Target, a putative adenylate kinase from a Candidatus Bathyarchaeota archaeon: MHGVLKLRVIVITGTPGVGKTTISKALATKLRALYLSVGDLVKTENLILGVDVERQTLIADLKKLRERINSIIFSSSQDVIVDGHYASDVTSRNLVSYAFVLRRDPDDLKIKLKEKGFKELKILENVTSELLDVCLIDTVNNYGTELVNEIDVSFMTIDGVINEILTILKGKKTVKVENVDWLSKLEKNGRLGKLLNQIGKL

Starting nanobody, numbered sequentially along the chain: QVQLQESGGGLVQAGGSLRLSCAASAATLSTYMVGWYRQAPGKERAAAAAAIGGGYTTAADSVKGRFTISRDNAKNTVYLQMNSLKPEDTAVYYCAAIPNRGEITIYWGQGTQVTVSS

In silico complex, binder last:
């Protein structure tokens, strides 16, 4: 029986550093929704297969994680906001009302990750992921283009992003996947070669 | 650990074609985002970059319509078909596999040289 969700499940995803956690928490407050961090859930409930010793990071148990997220959604009396860069891999399509993929200019992303004290290897890996549309493609593959709203948050305020999302949730605007194309944009600006050279030195 | 091996590079005349292969061991590529990068010696070059996840791909404008990325899951291999090659496509081409589970990690191949003569 699907205790079925006239309540909404909203996925907020994007490359680490794009601002998805800040946006997700603010949105949860405005909607009086349950905020659910995929990363925090993995840590606090020990939903891991193991540890990547070289990177000192946890390897998530996606099967257990899907089961747990499904359980939380099914038992919720509130809208649920699921925040995570791989949230679409662990939140089943049939449960999701809206998915938002936040995008950020790779040069801006590099600066923000550096300011947060990320190690150089992690900065390059995250910037490369955004440059290659990893979160967008993953989300579109899992949910299809009709469910996914792509938002370029470069040069937007937090309030601006929240208002954009709220407008979409109210049905007053539909934002299609416009395929923010960082590779072509950086190519035109003459910065692509410099950025790719840094990545290729790995 | 994922180990990637590129093949299919070489010397080709302008206007010609090559197919690059990226084969993996110790991992199933169908669960990864896989992309191709290129780096020209001593100069900036547009990425040949194509990433494939399921049925969706992305590519830089400089190679759209000429380069096609595809995946053969039975062979655990990703291909980059390069057509209408130009001298400016000369570069070392790297395959990259990106698991999106927990922390983002990129596994790189060793690279394969592509040289396009005029």
């Amino acid at each position: 029986m699907h205790g079925v969700l006239k309540l909404r499940v909203i996925v907020i995803t994007g490359t680490p550093g794009v601002g998805k956690t800040t946006i997700s928490k603010a949105l949860a407050t405005k909607l009086r929704a349950l905020y659910l961090s995929v990363g925090d859930l993995v840590k606090t409930e020990n939903l891991i297969l193991g540890v990547d010793v070289e990177r000192q990071t946890l390897i998530a148990d996606l099967k257990k994680l899907r089961e747990r997220i499904n359980s939380i959604i099914f038992s919720s009396s509130q809208d649920v906001i699921v925040d995570g860069h791989y949230a679409s891999d662990v939140t089943s399509r049939n449960l999701v009302s809206y998915a938002f993929v936040l995008r950020r200019d790779p040069d801006d992303l590099k600066i923000k990750l550096k300011e947060k004290g990320f190690k150089e290897l992690k900065i390059l890996e995250n910037v490369t992921s955004e440059l290659l549309d990893v979160c967008l493609i993953d989300t579109v593959n899992n949910y299809g283009t009709e469910l996914v709203n792509e938002i370029d948050v470069s040069f937007m305020t937090i309030d601006g992003v929240i208002n954009e999302i709220l407008t979409i949730l109210k049905g007053k605007k539909t934002v299609k996947v416009e395929n923010v194309d960082w590779l072509s944009k950086l190519e035109k600006n003459g910065r692509l070669g410099k950025l790719l050279n840094q990545i290729g030195k790995l | 650990q994922v180990q990637l091996q590129e093949s299919g590079g070489g010397l080709v005349q302008a206007g010609g074609s090559l197919r690059l292969s990226c084969a993996a061991s110790a991992a199933t590529l169908s669960t990864y985002m896989v992309g191709w990068y290129r780096q020209a010696p001593g100069k900036e070059r547009a990425a040949a970059a194509a990433a494939i996840g399921g049925g969706y791909t992305t590519a830089a404008d400089s190679v759209k319509g000429r380069f096609t990325i595809s995946r053969d899951n039975a062979k655990n291999t990703v291909y980059l078909q390069m057509n209408s090659l130009k001298p400016e496509d000369t570069a070392v081409y790297y395959c990259a596999a990106i698991p999106n589970r927990g922390e983002i990690t990129i596994y790189w191949g060793q690279g394969t040289q592509v040289t396009v003569s005029s």

All structures and outcomes here are computer predictions, untested by experiment.

## Variant 1

Problem: The binder changes I to V at position 52, G to P at 55, Y to F at 56 and I to V at 106. I52 has no steady contact, G55 grazes target N141, Y56 packs on target I137 and V140, and I106 meets target E125 and T128. Do these mutations improve predicted binding, or are they a liability?

Solution: They improve it, and this becomes the parent. P55 reaches target V140, F56 lies against V140, T145, V177 and E178, and V106 adds target L202. V52 still has no steady partner. Better nonpolar packing may explain the gain, though no mutation is isolated.

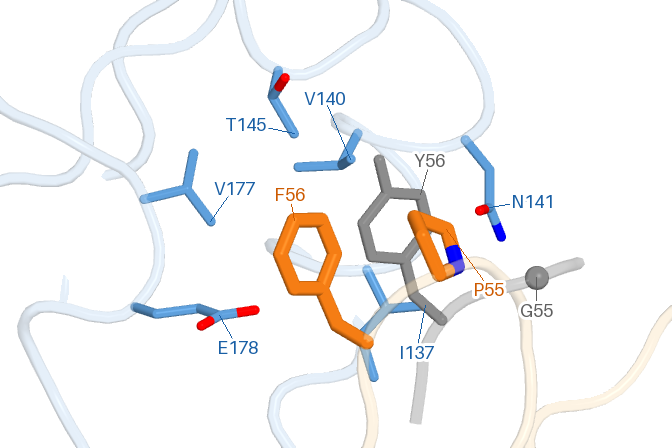
Y to F at 56 and G to P at 55 near target I137, V140 and V177, with old side chains gray, new ones orange and target residues blue. Each close-up shows one of several predicted models, with close polar atoms joined by dashes; a bond that most other predictions lack is treated as absent in the text.

## Variant 2

Problem: How is predicted binding affected by G to L at position 54, G to N at 102, E to R at 103 and T to S at 105? G54 skims target I137 and N141, G102 hydrogen-bonds through its backbone to target H85, and E103 and T105 rest on target T57 and R55, respectively.

Solution: Very negatively, and the parent stays. No reliable complex emerges. Replacing the glycines may crowd the loops, but the cause is unresolved.

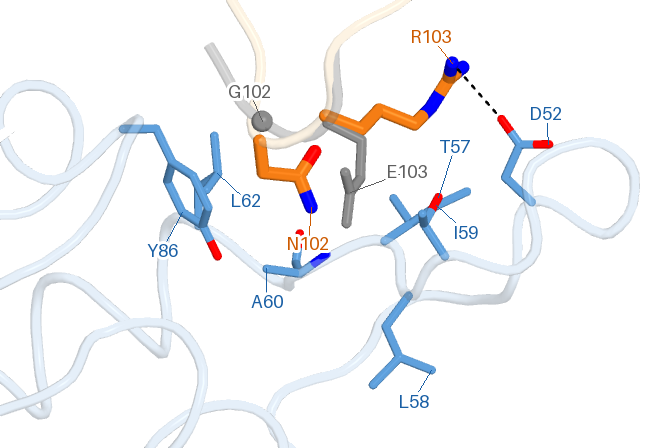
G to N at 102 and E to R at 103, near target T57, L58 and Y86.

## Variant 3

Problem: Binder V106 packs on target E125, T128 and L202, with a backbone hydrogen bond to E125. Comment on whether V to Q at position 106 favours or disfavours predicted binding.

Solution: It strongly disfavours it, leaving no trustworthy placement, and is dropped. This lone mutation suggests that a long, polar amide fits poorly where compact valine sits.

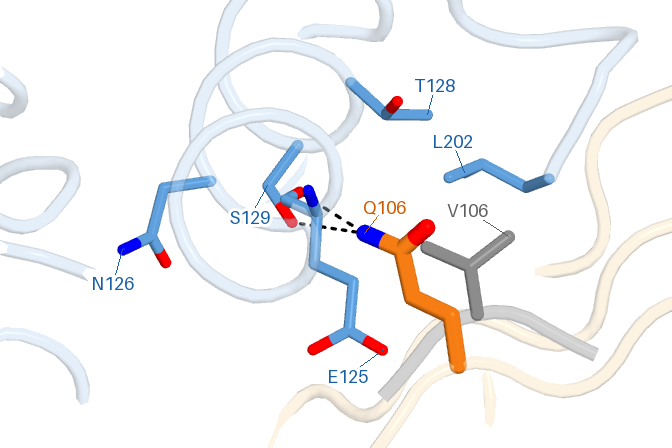
V to Q at 106, with target E125, T128 and L202.

## Variant 4

Problem: Binder A59 brushes target D181, L183 and S184. I104 nestles among target P16, H85, E125, N126 and S129, its backbone bonding to K122. Would a variant with A to M at position 59 and I to S at 104 be preferred over the parent?

Solution: No, the parent is predicted to bind far better. The variant cannot be placed with confidence. Serine probably leaves isoleucine's space unfilled, though methionine may also interfere.

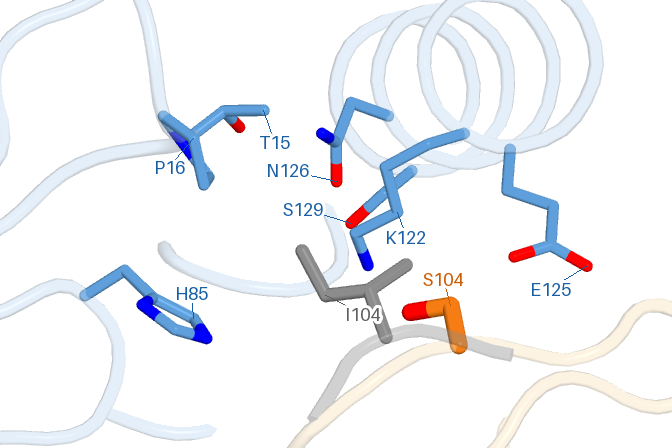
I to S at 104, with target P16, H85, E125 and S129.

## Variant 5

Problem: Binder G54 skims target I137 and N141, P55 touches target V140, I98 meets target T128, and R101 lies on target L62 and D89, near R66. Do G to A at position 54, P to R at 55, I to L at 98 and R to P at 101 do anything to binding?

Solution: Yes, they are predicted to weaken it greatly, and are discarded. No dependable structure results. Proline might distort the CDR3 loop, but any of these mutations could contribute.

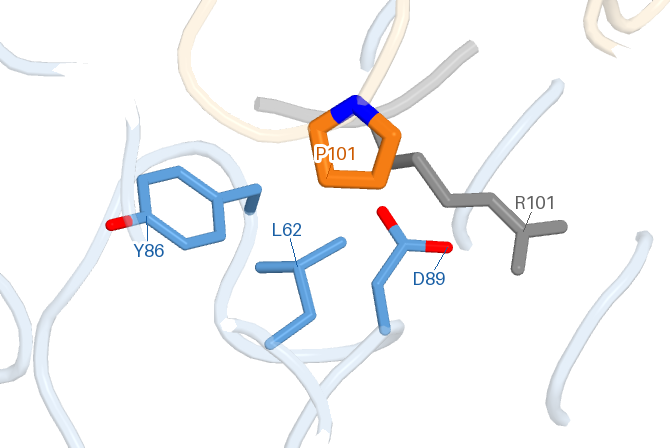
R to P at 101, with target L62, Y86 and D89.

## Variant 6

Problem: The binder changes M to Y at position 33, G to W at 54, A to L at 59 and N to K at 100. M33 packs on target V134 and I137. The others sit lightly on the target: G54 by I137 and N141, A59 by D181, L183 and S184, and N100 by D89 and D138. Is this an improvement or a liability?

Solution: It is a predicted liability, so the parent stays. Y33 gains hydrogen bonds to target D138, while W54, L59 and K100 remain marginal. The contacts do not explain the decline.

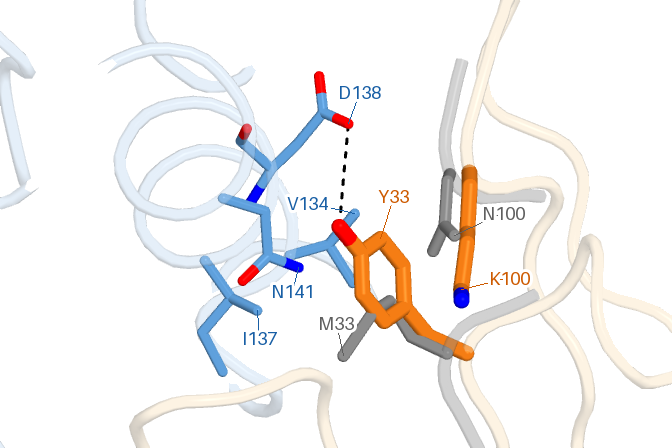
M to Y at 33 and N to K at 100, near target V134, I137 and D138.

## Variant 7

Problem: Binder P55 rests on target V140, and F56 on target V140, T145, V177 and E178. How is predicted binding affected by P to L at position 55 and F to Y at 56?

Solution: It isn't, really, and the parent is kept. L55 only grazes target N141, while Y56 shifts onto target L136 and I137. One nonpolar patch seems to substitute for another.

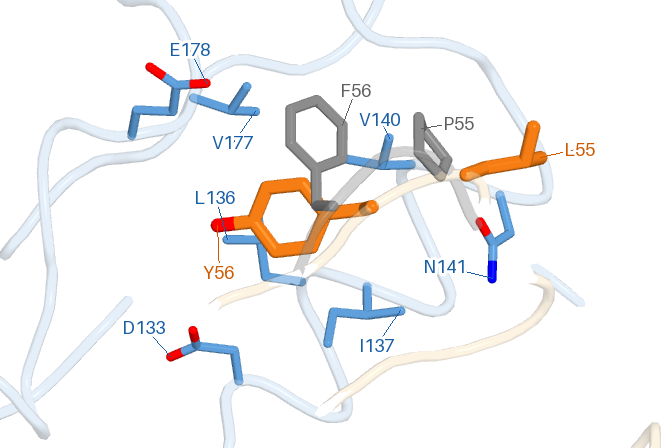
F to Y at 56 and P to L at 55, near target L136, I137 and V140.

## Variant 8

Problem: Binder M33 packs on target V134 and I137, and T58 on target D133. Comment on whether M to S at position 33 and T to H at 58 favour or disfavour predicted binding.

Solution: They favour it, giving a new parent. S33 retains target V134. H58 hydrogen-bonds to target D133 and N179 and packs on N179 and D181, while binder D61 is no longer close to the like-charged D181. Histidine plausibly suits this acidic, polar loop, though serine may share the credit.

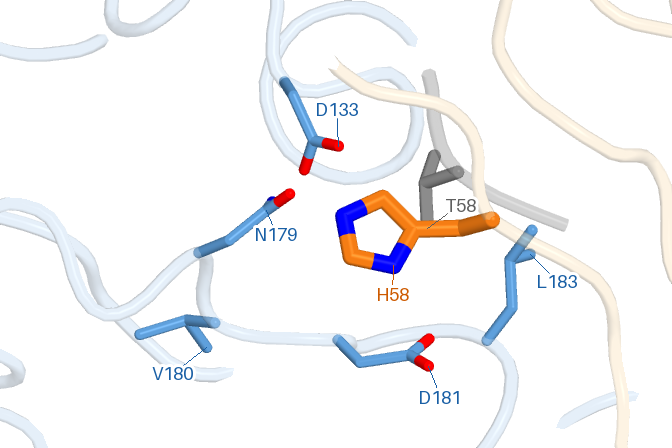
T to H at 58, with target D133, N179 and D181.

## Variant 9

Problem: Binder I104 contacts target P16, H85, E125, N126 and S129, with a backbone bond to K122. Would I to Y at position 104 be preferred over the parent?

Solution: No; neither is predicted to bind better, so isoleucine stays. Y104 keeps target P16, H85 and S129, trading the rest for T15 and V134. The site apparently accepts another bulky, largely nonpolar side chain.

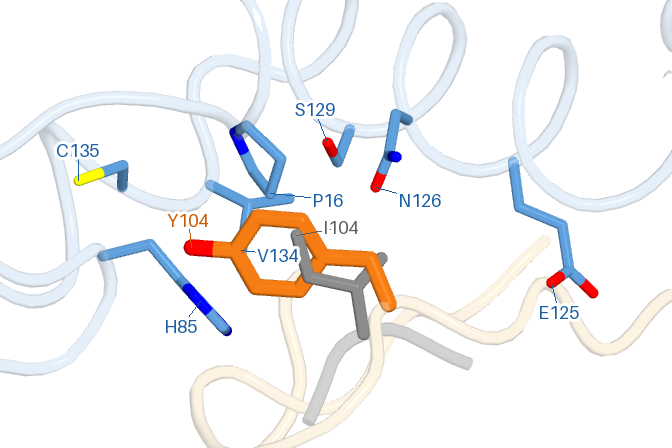
I to Y at 104, with target P16, H85, S129 and V134.

## Variant 10

Problem: Do G to A at position 53, G to S at 54, P to H at 99 and E to T at 103 do anything to predicted binding? All have only faint target contacts: G53 with I137, G54 with I137 and N141, P99 with V134, and E103 with T57 and K122.

Solution: Not really, and the parent remains. A53, S54 and T103 stay peripheral, and H99 has no steady partner. These side chains probably contribute little.

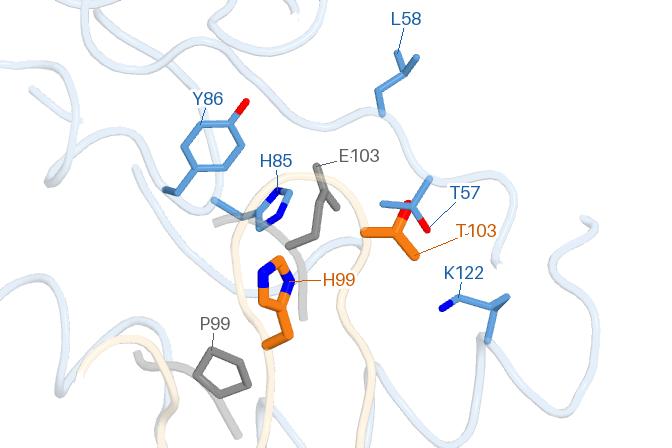
E to T at 103 and P to H at 99, near target T57, H85 and K122.

## Variant 11

Problem: Binder G35 grazes target L132, and V106 packs on target E125, T128 and L202. Do G to D at position 35 and V to I at 106 improve binding, or are they a liability?

Solution: They are a predicted liability and are dropped. D35 presses on target L132, and I106 loses target L202 and the backbone bond to E125. Either a charge against leucine or the poorer fit at 106 could be responsible.

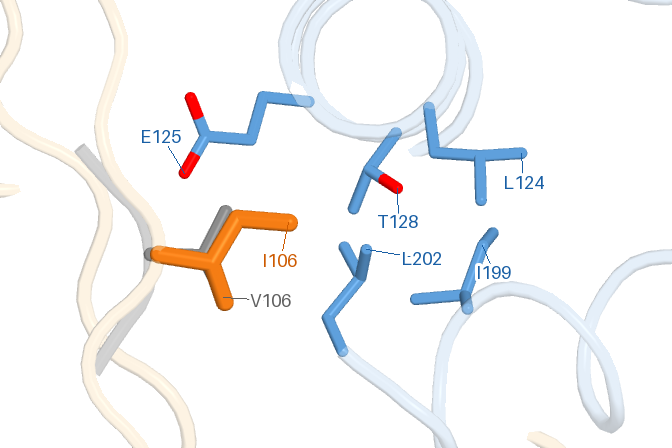
V to I at 106, with target E125, T128 and L202.

## Variant 12

Problem: Binder S33 touches target V134, and H58 engages target D133, N179 and D181. How is predicted binding affected by S to D at position 33 and H to F at 58?

Solution: Very negatively, so the parent stands. D33 sits near the negative charge of target D138, and F58 has no steady contact. Repulsion and the loss of histidine's hydrogen bonds are both plausible causes.

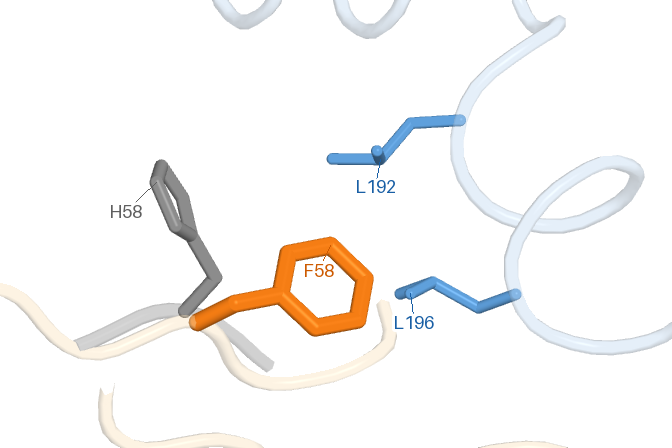
H to F at 58, with the old binder laid onto the new pose and target L192 and L196 drawn.

## Variant 13

Problem: The binder changes G to K at position 35, G to R at 54, P to I at 99 and I to A at 104. G35 brushes target L132, G54 target I137 and N141, and P99 target V134, while I104 fills the site around target P16, H85 and S129. Comment on whether this favours or disfavours predicted binding.

Solution: It heavily disfavours it and is set aside, with no credible complex. As in variant 4, shrinking residue 104 is a suspect, as is lysine beside target L132.

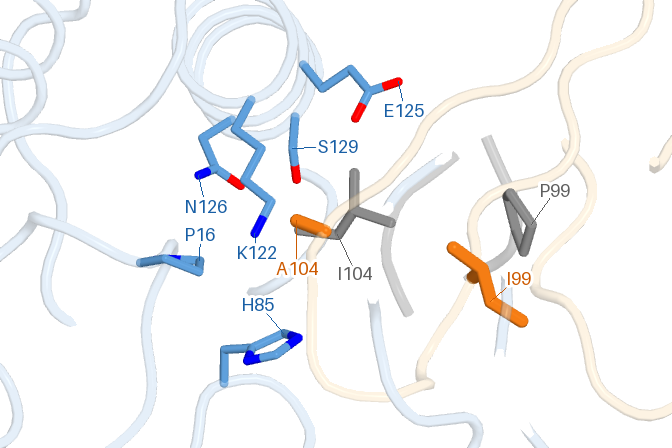
I to A at 104 and P to I at 99, near target P16, H85 and S129.

## Variant 14

Problem: Would H to T at position 58, A to Y at 59, E to I at 103 and V to R at 106 be preferred over the parent? H58 bonds to target D133 and N179, A59 skims target D181, L183 and S184, E103 brushes target T57 and K122, and V106 meets target E125, T128 and L202.

Solution: No, the parent is expected to bind much better, and the variant's position is uncertain. Earlier parents tolerate T58, so R106, long and polar like the glutamine of variant 3, is a likelier suspect.

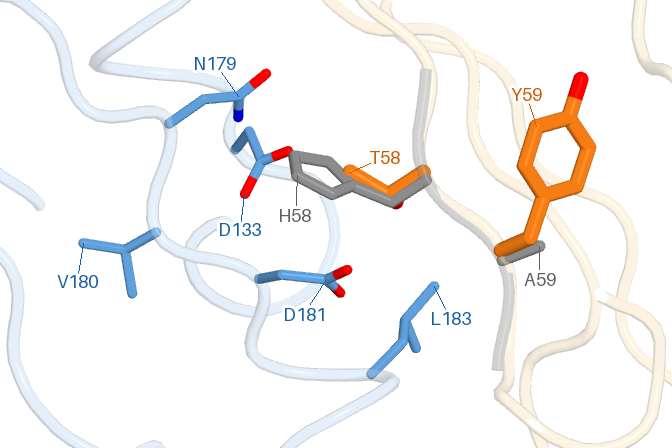
H to T at 58 and A to Y at 59, laid onto the parent's pose near target D133, N179 and D181.

## Variant 15

Problem: Binder H58 hydrogen-bonds to target D133 and N179 and packs on D181. Does H to R at position 58 do anything to predicted binding?

Solution: Not really, so histidine stays. R58 forms a salt bridge with target D133 and a hydrogen bond to the target V180 backbone. However, it approaches positively charged target R103, and binder K64 loses its salt bridge to target D181. Gains and losses may cancel.

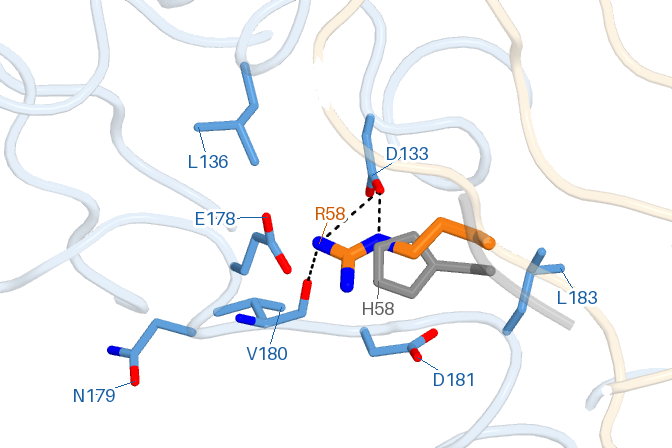
H to R at 58, with target D133, V180 and D181.

## Variant 16

Problem: Binder R101 packs on target D89. Does R to Y at position 101 improve predicted binding, or is it a liability?

Solution: It improves it and is carried forward. Y101 keeps target D89 and adds L62 and Y86. An aromatic ring probably covers these leucine and tyrosine side chains better than flexible, charged arginine does.

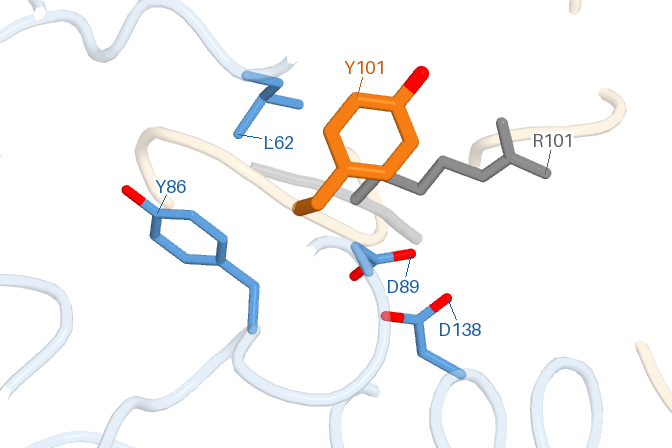
R to Y at 101, with target L62, Y86 and D89.

## Variant 17

Problem: Binder F56 lies on target L136, I137, V140 and V177, and V106 on target E125, T128 and L202. How is predicted binding affected by F to Y at position 56 and V to I at 106?

Solution: Very negatively, and the parent is retained. Y56 trades target L136 and V140 for E178, while I106 again loses target L202. Reduced nonpolar packing may be the cause. Y56 appears in the neutral variant 7, which casts some suspicion on I106, though neither is isolated.

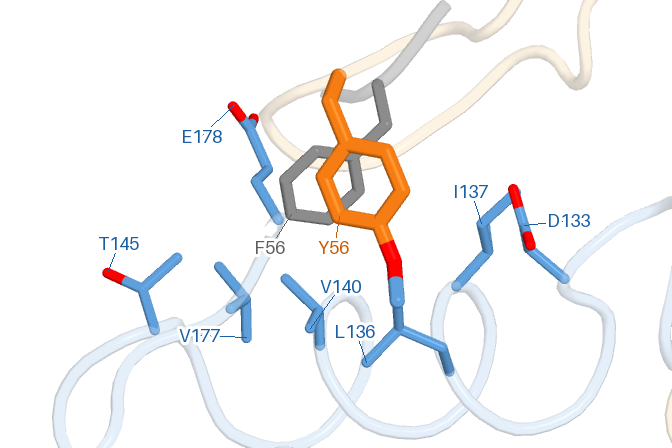
F to Y at 56, with target L136, I137, V140 and V177.

## What the predictions favour

The best design is variant 16, which includes the mutations of variants 1 and 8. It has a confidently modelled interface and is predicted to bind far better than the start.

Final sequence: QVQLQESGGGLVQAGGSLRLSCAASAATLSTYSVGWYRQAPGKERAAAAAAVGGPFTHAADSVKGRFTISRDNAKNTVYLQMNSLKPEDTAVYYCAAIPNYGEITVYWGQGTQVTVSS

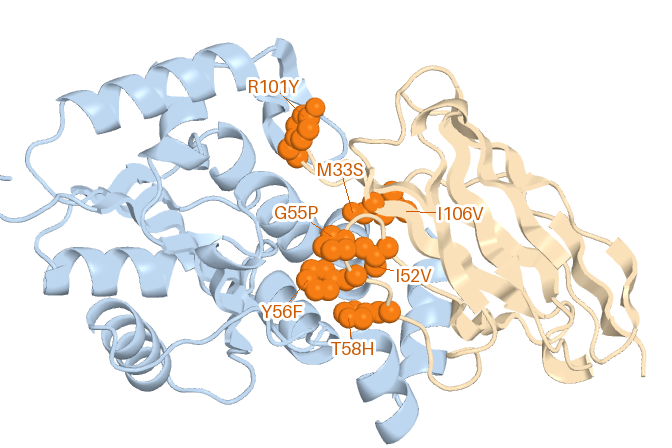
The final complex, with the target pale blue, the binder pale orange and side chains that differ from the start as orange spheres.

In the binder's CDR3, the predictions favour aromatic Y101 against target L62 and Y86, bulky I or Y at 104 against target P16 and H85, and compact V106 beside target T128 and L202. Binder G102 and V106 add backbone hydrogen bonds to target H85 and E125, respectively.

In CDR2, they favour F56 on the nonpolar patch of target L136, I137, V140 and V177, and a hydrogen-bond donor, H or R, at 58 facing target D133. The unchanged framework also contributes: Y37 and W108 pack around target I199, while D61, S62 and K64 make polar contacts with target S184, E187 and D181.

The clearest thing to avoid is glutamine at binder position 106. Combined mutations also caution against arginine or isoleucine there, small residues at 104, charges at 35, aspartate at 33 and phenylalanine at 58.